# Editing a helical minibinder against DnrO

The starting design is a 92-residue minibinder with two helices, modelled against the DnrO protein from Alphaproteobacteria.

Target sequence: MTALALCLVLGQPALAAGPHAHEGPTATTRPQLDHGKKWPTDDVLRRGMNDISLAMRQSLGPIHSNVFTSARYEALAARIQAQVDDVVGNCKLPEQADQQLHLVLEQIIDGAARMKSGTGRDEGAIKIVRALAQYGEYFDHAGWQPLKH

Starting design: QEVEKYMEKLREIYIEMMRILIALQQVAAAIAADAQQSQQSQQSSQEAARRRRRLLRRLQRQARRLQAMLRRAFLIYLIIQDALRQQRQRRL

Co-folded model of the target and the binder:
């Protein structure tokens, strides 16, 4: 039973696929709906995603105008990572919803890392904007306001 | 410092995974004992079915907990990999 339960838990190739999923520009896994319905959210998730969305909304104008400094990118990435940490540590969703959320969180983590790197910082920001759009499309978040890209 | 923070979070996840594995072993033992008791006692099929359903629910709950911990561990792993990459870039 223990071995069988571990096989069921480890049936997805998460360890083999995870690092490689962030290496390619086309290596993205899109979320799915729950039989046509959006996934449930909890208070922790909604607060974290609202703050990430707010941080991006406040930053996109200066990013588009190419006046967003390296220091501002690093501060933005740190703010977003702090919210990801809180969500990961405290969010409690049903199993399938949690699986779908992690697809979005992987993209946000990668985008934040790109914003801190020496090249492609704006591509990191774009990736986060797209991940937030996916979140709004697939998760039931009352009051969610899509970012204008 | 940042890597050490996430390594500690990963250690906490490992400890919780070990607790879940212990719970899974306890469920496995209960399933084995139930199978042996049903064979020996000739209990009614309705009683046996109720016990098996309870044990399956316990198993499924522990499996779901383990899956959630593995997903969290994977995200922490990605964050650590990013932090290590940033350290190498600062040295270049």
């Amino acid at each position: 039973m223990t071995a069988l339960a571990l096989c069921l838990v480890l049936g997805q190739p998460a360890l083999a696929a995870g690092p490689h999923a962030h290496e390619g520009p086309t290596a993205t896994t899109r979320p799915q709906l729950d039989h046509g319905k959006k996934w449930p959210t909890d208070d922790v998730l909604r607060r974290g995603m609202n703050d990430i969305s707010l941080a991006m909304r406040q930053s996109l104008g200066p990013i588009h105008s190419n006046v967003f400094t390296s220091a501002r990118y690093e501060a933005l990435a740190a703010r977003i990572q702090a919210q990801v940490d809180d969500v990961v540590g405290n969010c409690k969703l049903p199993e399938q919803a949690d699986q779908q959320l992690h697809l979005v969180l992987e993209q946000i983590i990668d985008g934040a890392a790109r914003m801190k790197s020496g090249t492609g910082r704006d591509e990191g920001a774009i990736k986060i904007v797209r991940a937030l759009a996916q979140y709004g499309e697939y998760f039931d978040h009352a009051g969610w306001q899509p970012l204008k890209h | 410092q940042e890597v050490e923070k996430y390594m500690e979070k990963l250690r906490e996840i490992y400890i919780e995974m070990m607790r879940i594995l212990i719970a899974l072993q306890q469920v496995a033992a209960a399933i084995a004992a139930d199978a042996q008791q049903s064979q020996q006692s000739q209990q009614s099929s309705q009683e046996a079915a109720r016990r098996r359903r309870r044990l399956l629910r316990r198993l499924q709950r522990q499996a779901r907990r383990l899956q959630a911990m593995l997903r969290r561990a994977f995200l922490i792993y990605l964050i650590i990999q990013d932090a290590l990459r940033q350290q190498r870039q600062r040295r270049l």

The binder's second helix supplies most of the interface. Its R71 forms salt bridges with the target's E95 and D98, while its L75 rests against the target's V88, H102, L105, E106 and I109. From the first helix, the binder's K5 and Y6 meet the target's D85, and its E2 pairs with the target's K116.

All structures and binding effects here come from computation, and none has been measured in a laboratory. Each candidate edits the binder and is compared with the parent sequence, the best design up to that point.

## Candidate 1: Y6R + R71N

Problem: Is Y6R + R71N harmful or helpful?

Solution: Very harmful, the prediction says. In the parent, Y6 hydrogen-bonds to the target's D85, and R71 pairs with its E95 and D98. The candidate has no reliable placement on the target. Losing either anchor could matter, and this pair cannot separate them.

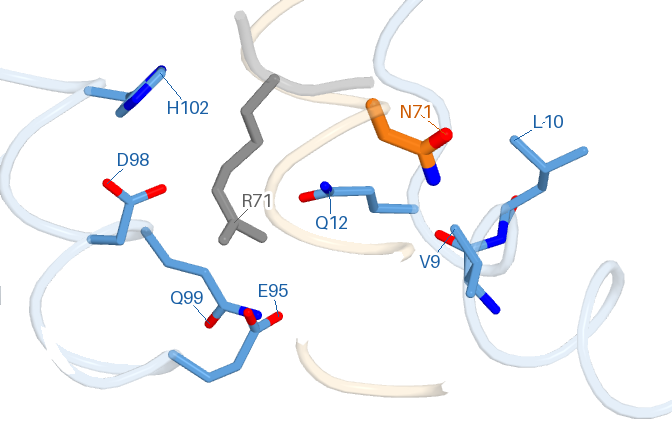
R71N overlaid on the parent's pose, with the old side chain gray, the new one orange and target residues, including E95, D98 and H102, blue. Dashes in these pictures mark polar contacts in a single prediction; only those that persist from model to model count as bonds in the text.

## Candidate 2: L24N + A63G + L70Q + L78F

Problem: Does the L24N + A63G + L70Q + L78F variant hold on to the target more tightly?

Solution: Seemingly not; its predicted grip loosens sharply, and no convincing complex emerges. Of these residues, only L78 has a steady partner in the parent, the target's E106. Two polar replacements and a flexible glycine might destabilize the binder's own helices.

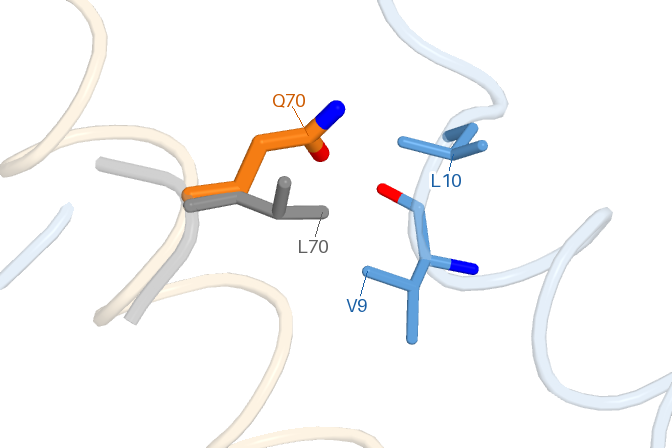
L70Q overlaid on the parent's pose, near the target's V9 and L10.

## Candidate 3: A28V + L70A

Problem: State whether A28V + L70A is favourable or unfavourable for binding.

Solution: Unfavourable, as computed. The binder shifts, although neither position touches the target consistently before or after. The contacts leave this loss unexplained.

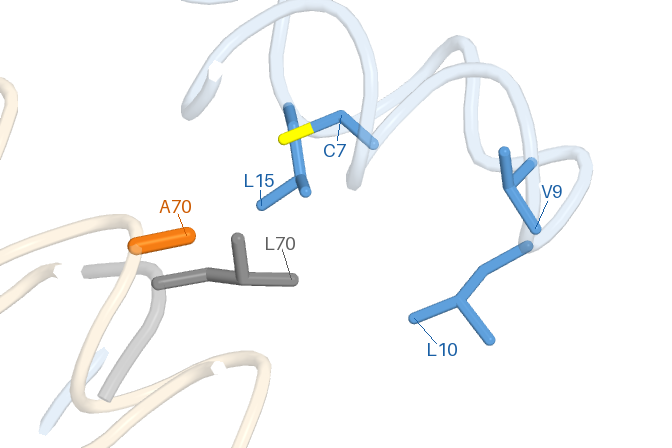
L70A with the target's C7, V9, L10 and L15.

## Candidate 4: L24R

Problem: Is L24R harmful or helpful?

Solution: Apparently very harmful to predicted binding. L24, in the first helix, has no lasting target contact, yet arginine here leaves the binder's placement uncertain. Perhaps the position needs a nonpolar side chain to support the fold.

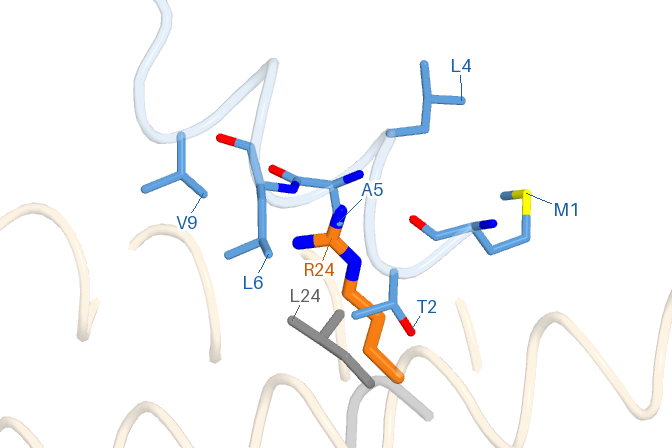
L24R overlaid on the parent's pose, near the target's L4, L6 and V9.

## Candidate 5: K5D

Problem: Does the K5D variant grip the target more tightly?

Solution: Seemingly not; its modelled hold is far weaker, with no dependable pose. K5 forms a salt bridge with the target's D85. Aspartate reverses the charge, probably turning attraction into repulsion.

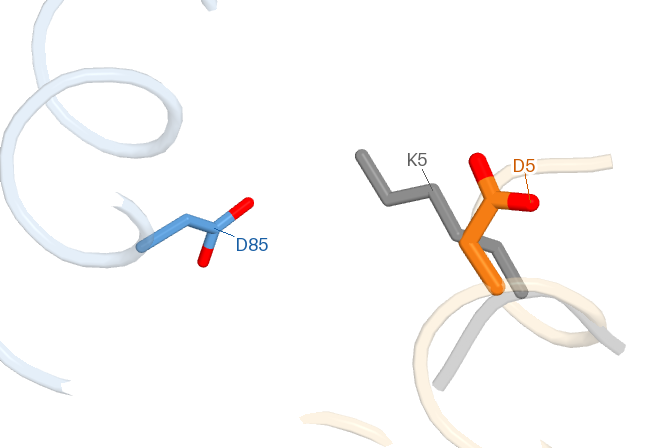
K5D overlaid on the parent's pose, beside the target's D85.

## Candidate 6: R71K + L78K

Problem: State whether R71K + L78K is favourable or unfavourable for binding.

Solution: Strongly unfavourable in the prediction, which cannot place the binder with confidence. Lysine keeps R71's charge but lacks the broad, flat tip that suits pairing with both E95 and D98 on the target. L78, which lies against the target's E106, changes too, so either edit could be responsible.

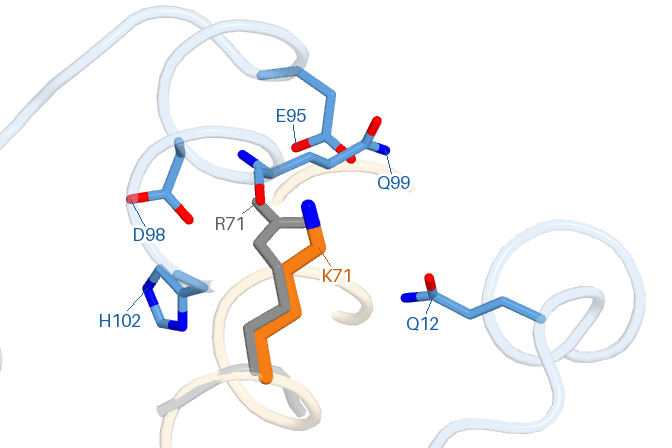
R71K overlaid on the parent's pose, with the target's E95, D98, Q99 and H102.

## Candidate 7: Y6F

Problem: Is Y6F harmful or helpful?

Solution: Very harmful, going by the model. Y6 both leans on the target's D85 and hydrogen-bonds to it. Phenylalanine removes only the hydroxyl, yet no trustworthy pose remains, suggesting that this hydrogen bond is an important anchor.

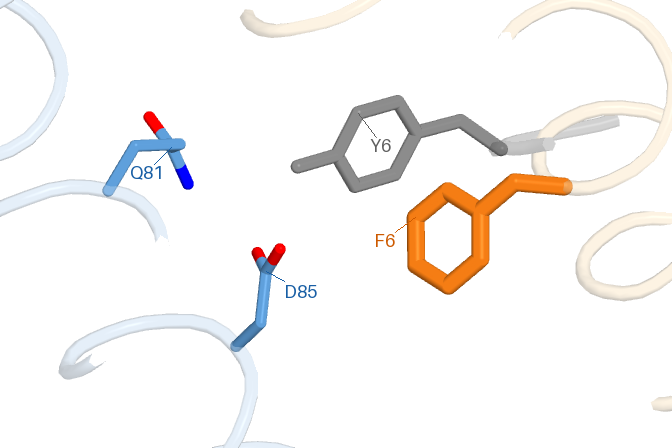
Y6F overlaid on the parent's pose, near the target's Q81 and D85.

## Candidate 8: L21I + Q86I

Problem: Does the L21I + Q86I variant hold the target more tightly?

Solution: Seemingly yes; its predicted grip improves. Q86 hydrogen-bonds to the backbone of the target's A113 and touches its K116. I86 gives up that bond and packs against both residues, while the binder's R90 gains a hydrogen bond to the K116 backbone. Position 21 has no steady target contact in either form.

Nonpolar packing may suit this patch, although neither edit is tested alone. Both enter the parent sequence.

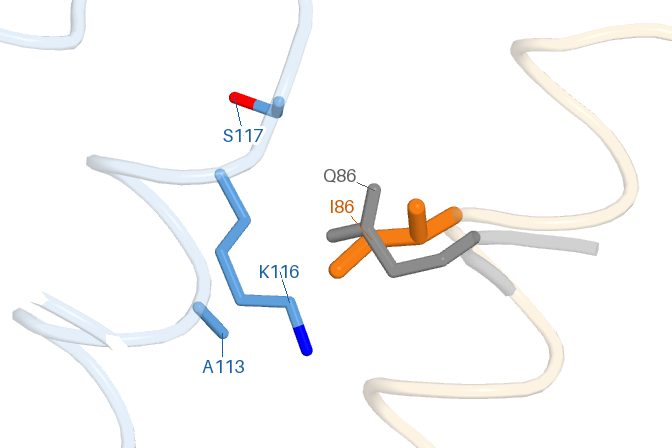
Q86I with the target's A113, K116 and S117.

## Candidate 9: F74H

Problem: State whether F74H is favourable or unfavourable for binding.

Solution: Favourable, according to the prediction. F74, in the second helix, only grazes the target's E106. The binder shifts, and H74 hydrogen-bonds to the target's H102 and E106 while packing against H102. Histidine keeps a flat ring and adds nitrogens that can bond with these polar neighbours, which likely explains the gain. F74H joins the parent sequence.

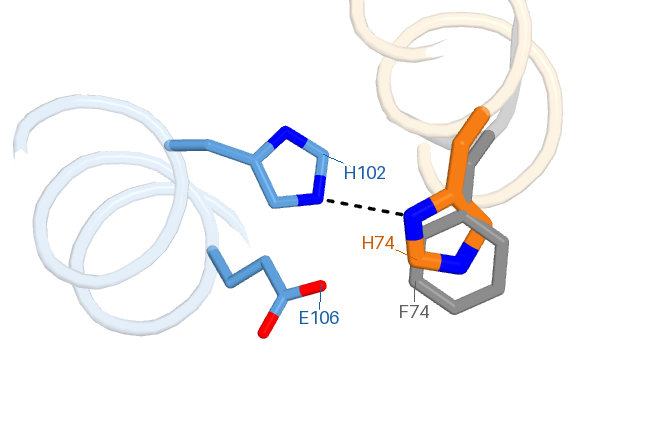
F74H with the target's H102 and E106.

## Candidate 10: I79K

Problem: Is I79K harmful or helpful?

Solution: Apparently very harmful; the computed complex becomes unreliable. I79 nestles against the target's Q81 and I109. Lysine probably both spoils that compact fit and puts a charge where water has limited access.

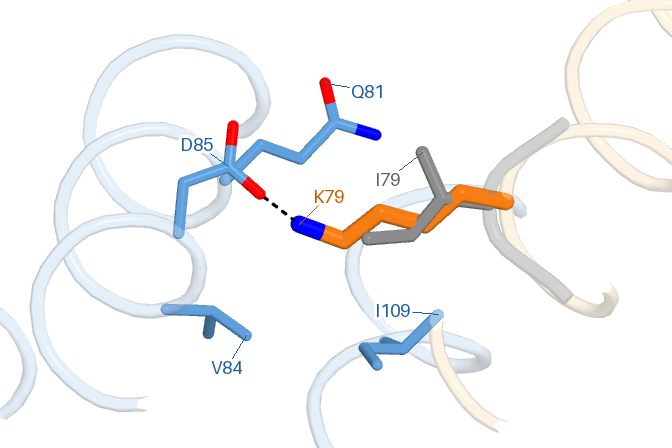
I79K with the target's Q81, V84, D85 and I109.

## Candidate 11: Q67E + R72K + L75F + D82A

Problem: Does the Q67E + R72K + L75F + D82A variant hold on more tightly?

Solution: Seemingly not; its expected grip is much looser, and its position is uncertain. In the parent, R72 hydrogen-bonds to the backbone of the target's V88 and C91 and pairs with its D98. L75 fits against the target's H102, L105, E106 and I109, Q67 brushes its E95, and D82 touches its A113. Lysine may miss arginine's bonds and phenylalanine may crowd the leucine's site, but no single cause is isolated.

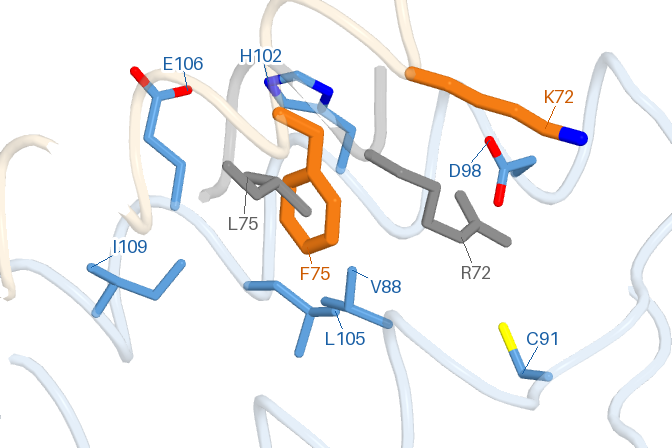
L75F and R72K with target residues including V88, C91, D98, L105 and I109.

## Candidate 12: R71L

Problem: State whether R71L is favourable or unfavourable for binding.

Solution: Strongly unfavourable, as modelled, with no credible pose. Leucine offers nonpolar surface but cannot replace R71's salt bridges to the target's E95 and D98. This single edit suggests that packing alone is insufficient here.

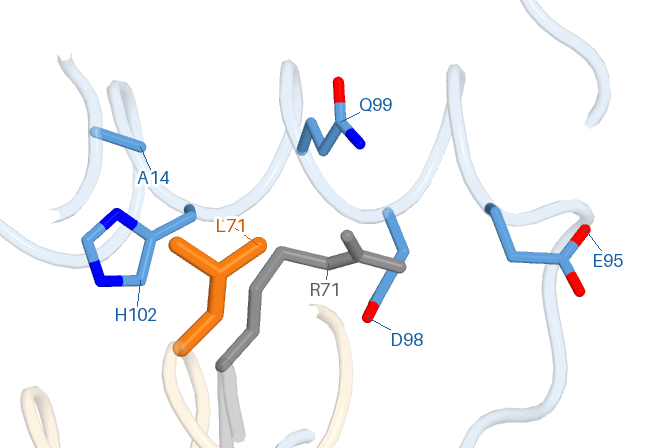
R71L with the target's E95, D98, Q99 and H102.

## Candidate 13: L24I + A63W + R64W + D82Y

Problem: Is L24I + A63W + R64W + D82Y harmful or helpful?

Solution: Helpful, the prediction suggests. The pose shifts, and the clearest contact change is at position 82. Where D82 touches only the target's A113, Y82 packs against its I109, D110 and A113 and hydrogen-bonds to D110. Tyrosine plausibly suits this mixed patch, with a ring for the nonpolar residues and a hydroxyl for the acid.

W64 rests on the target's E95, as R64 does in the parent, and positions 24 and 63 still lack steady target contacts. The gain belongs to the group, and all four edits pass into the parent sequence.

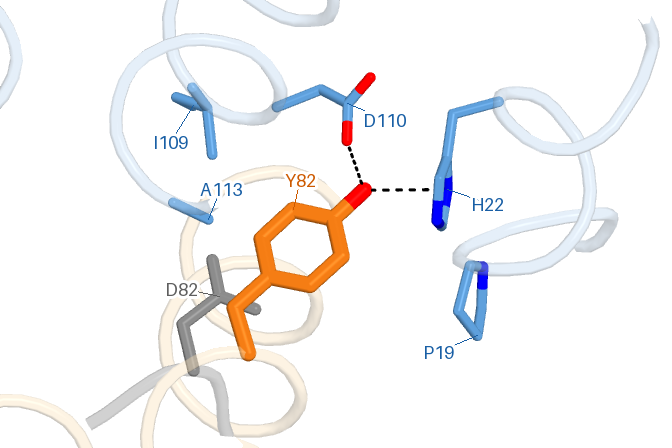
D82Y with target residues including I109, D110 and A113.

## Candidate 14: L10Y + L75P + L78F + R90F

Problem: Does the L10Y + L75P + L78F + R90F variant cling more tightly?

Solution: Seemingly not; its predicted hold weakens greatly, leaving no clear placement. Proline tends to break helices, and here it replaces L75 in the middle of the interface. Phenylalanine cannot keep R90's salt bridge to the target's E74 or its bond to the target's K116 backbone. L10 and L78 have little or no target contact, but any of the four edits could contribute.

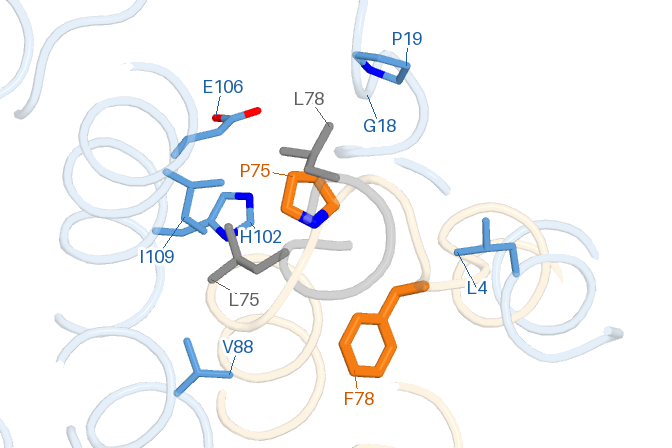
L75P and L78F overlaid on the parent's pose, near the target's V88, H102, E106 and I109.

## Candidate 15: W63Y

Problem: State whether W63Y is favourable or unfavourable for binding.

Solution: Strongly unfavourable in the model. W63 has no steady target partner, whereas Y63 packs against the target's L15. However, the binder moves, and its R72 loses the salt bridge to the target's D98. The new contact may come at the expense of a better overall fit.

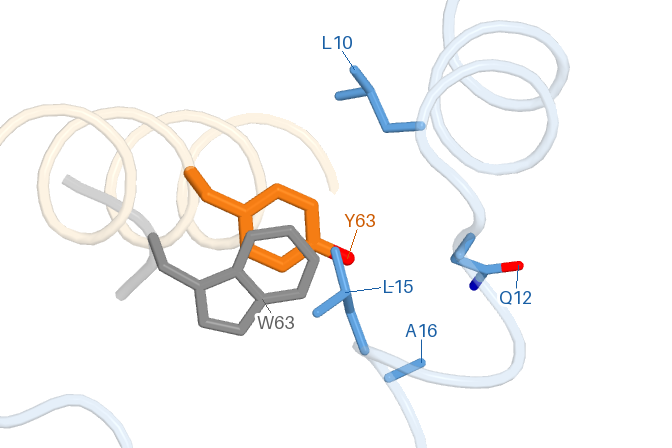
W63Y with the target's L10, Q12, L15 and A16.

## Candidate 16: Y77R + Q89Y

Problem: Is Y77R + Q89Y harmful or helpful?

Solution: Harmful, the computation indicates. Y77's faint contact with the target's L4 disappears. Q89 skims the target's S117 and G118, and Y89 skims only G118. As the pose shifts, the binder's R72 loses its salt bridge to the target's D98, and its H74 loses both bonding and packing with the target's H102. These indirect losses probably matter more than the local ones.

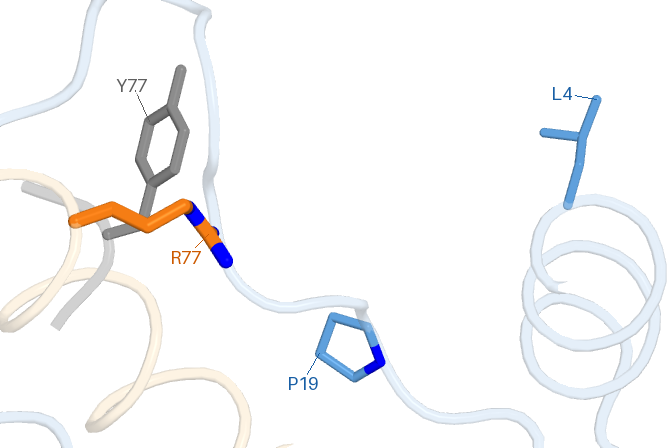
Y77R with the target's L4 and P19.

## Candidate 17: R71N

Problem: Does the R71N variant hold the target more tightly?

Solution: Seemingly not; its modelled grip is far looser. In a shifted pose, N71 touches the target's H102 and makes a backbone hydrogen bond with it, while the binder's W64 picks up the target's Q96. The salt bridges to the target's E95 and D98 are gone. Asparagine, like leucine, is shorter than arginine and uncharged, which likely explains why both fare poorly.

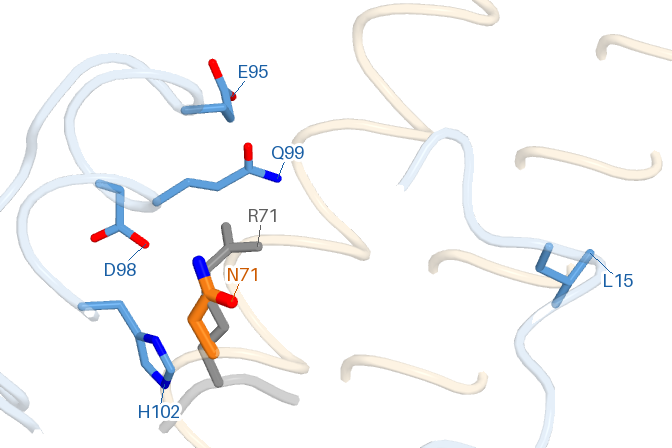
R71N with the target's E95, D98, Q99 and H102.

## Candidate 18: L10P + A68M + L78H + Q89M

Problem: State whether L10P + A68M + L78H + Q89M is favourable or unfavourable for binding.

Solution: Strongly unfavourable, as predicted, without a well-defined pose. In the parent, L10 has no steady target contact, and A68, L78 and Q89 touch only lightly. Proline could disrupt the first helix, or methionine at 68 could crowd the target's E95 and D98, but the contacts cannot settle it.

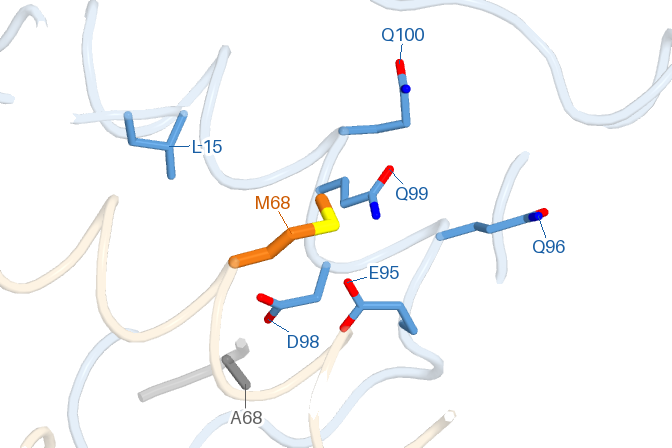
A68M overlaid on the parent's pose, near the target's E95, Q96, D98 and Q99.

## The resulting design

The best design overall is candidate 13, which carries L21I + L24I + A63W + R64W + F74H + D82Y + Q86I. It is predicted to bind far better than the start, with a confidently modelled interface in which its I21 also packs against the target's L6.

Final sequence: QEVEKYMEKLREIYIEMMRIIIAIQQVAAAIAADAQQSQQSQQSSQEAARRRRRLLRRLQRQWWRLQAMLRRAHLIYLIIQYALRIQRQRRL

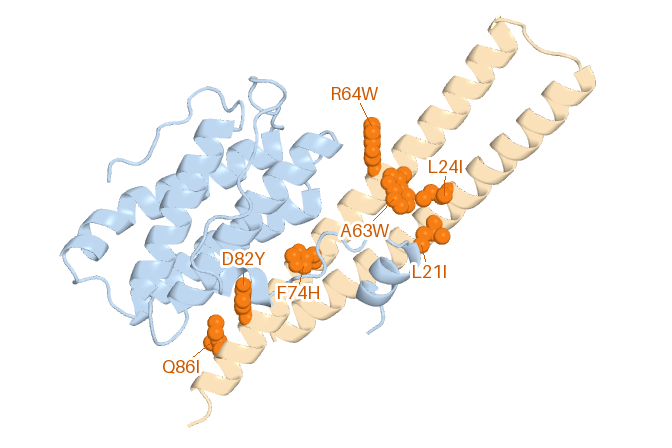
The whole final complex, with the target pale blue, the binder pale orange and side chains that differ from the start as orange spheres.

## What this target wants from a binder

The predictions favour charged and polar anchors around a nonpolar centre. The target's E95 and D98 call for arginine at binder position 71, supported by R72, which also bonds to the target's backbone. The target's D85 favours a positive charge at binder position 5 and tyrosine's hydroxyl at 6. Between these anchors, the binder's L75 and I79 supply compact hydrophobic packing around the target's I109.

Polar rings suit the neighbouring surface: histidine at binder position 74 meets the target's H102 and E106, and tyrosine at 82 meets its I109, D110 and A113. The binder's E2, I86 and R90 all engage the target's K116. Support for Y82 and I86 comes only from grouped edits.

The predictions argue against replacing the binder's R71, putting an acid at 5, removing the hydroxyl at 6, or placing a positive charge at 24 or 79. Helix prolines also look risky, though they appear only alongside other edits. Even positions without steady target contacts deserve care, since the models favour keeping 24 nonpolar and prefer tryptophan to tyrosine at 63.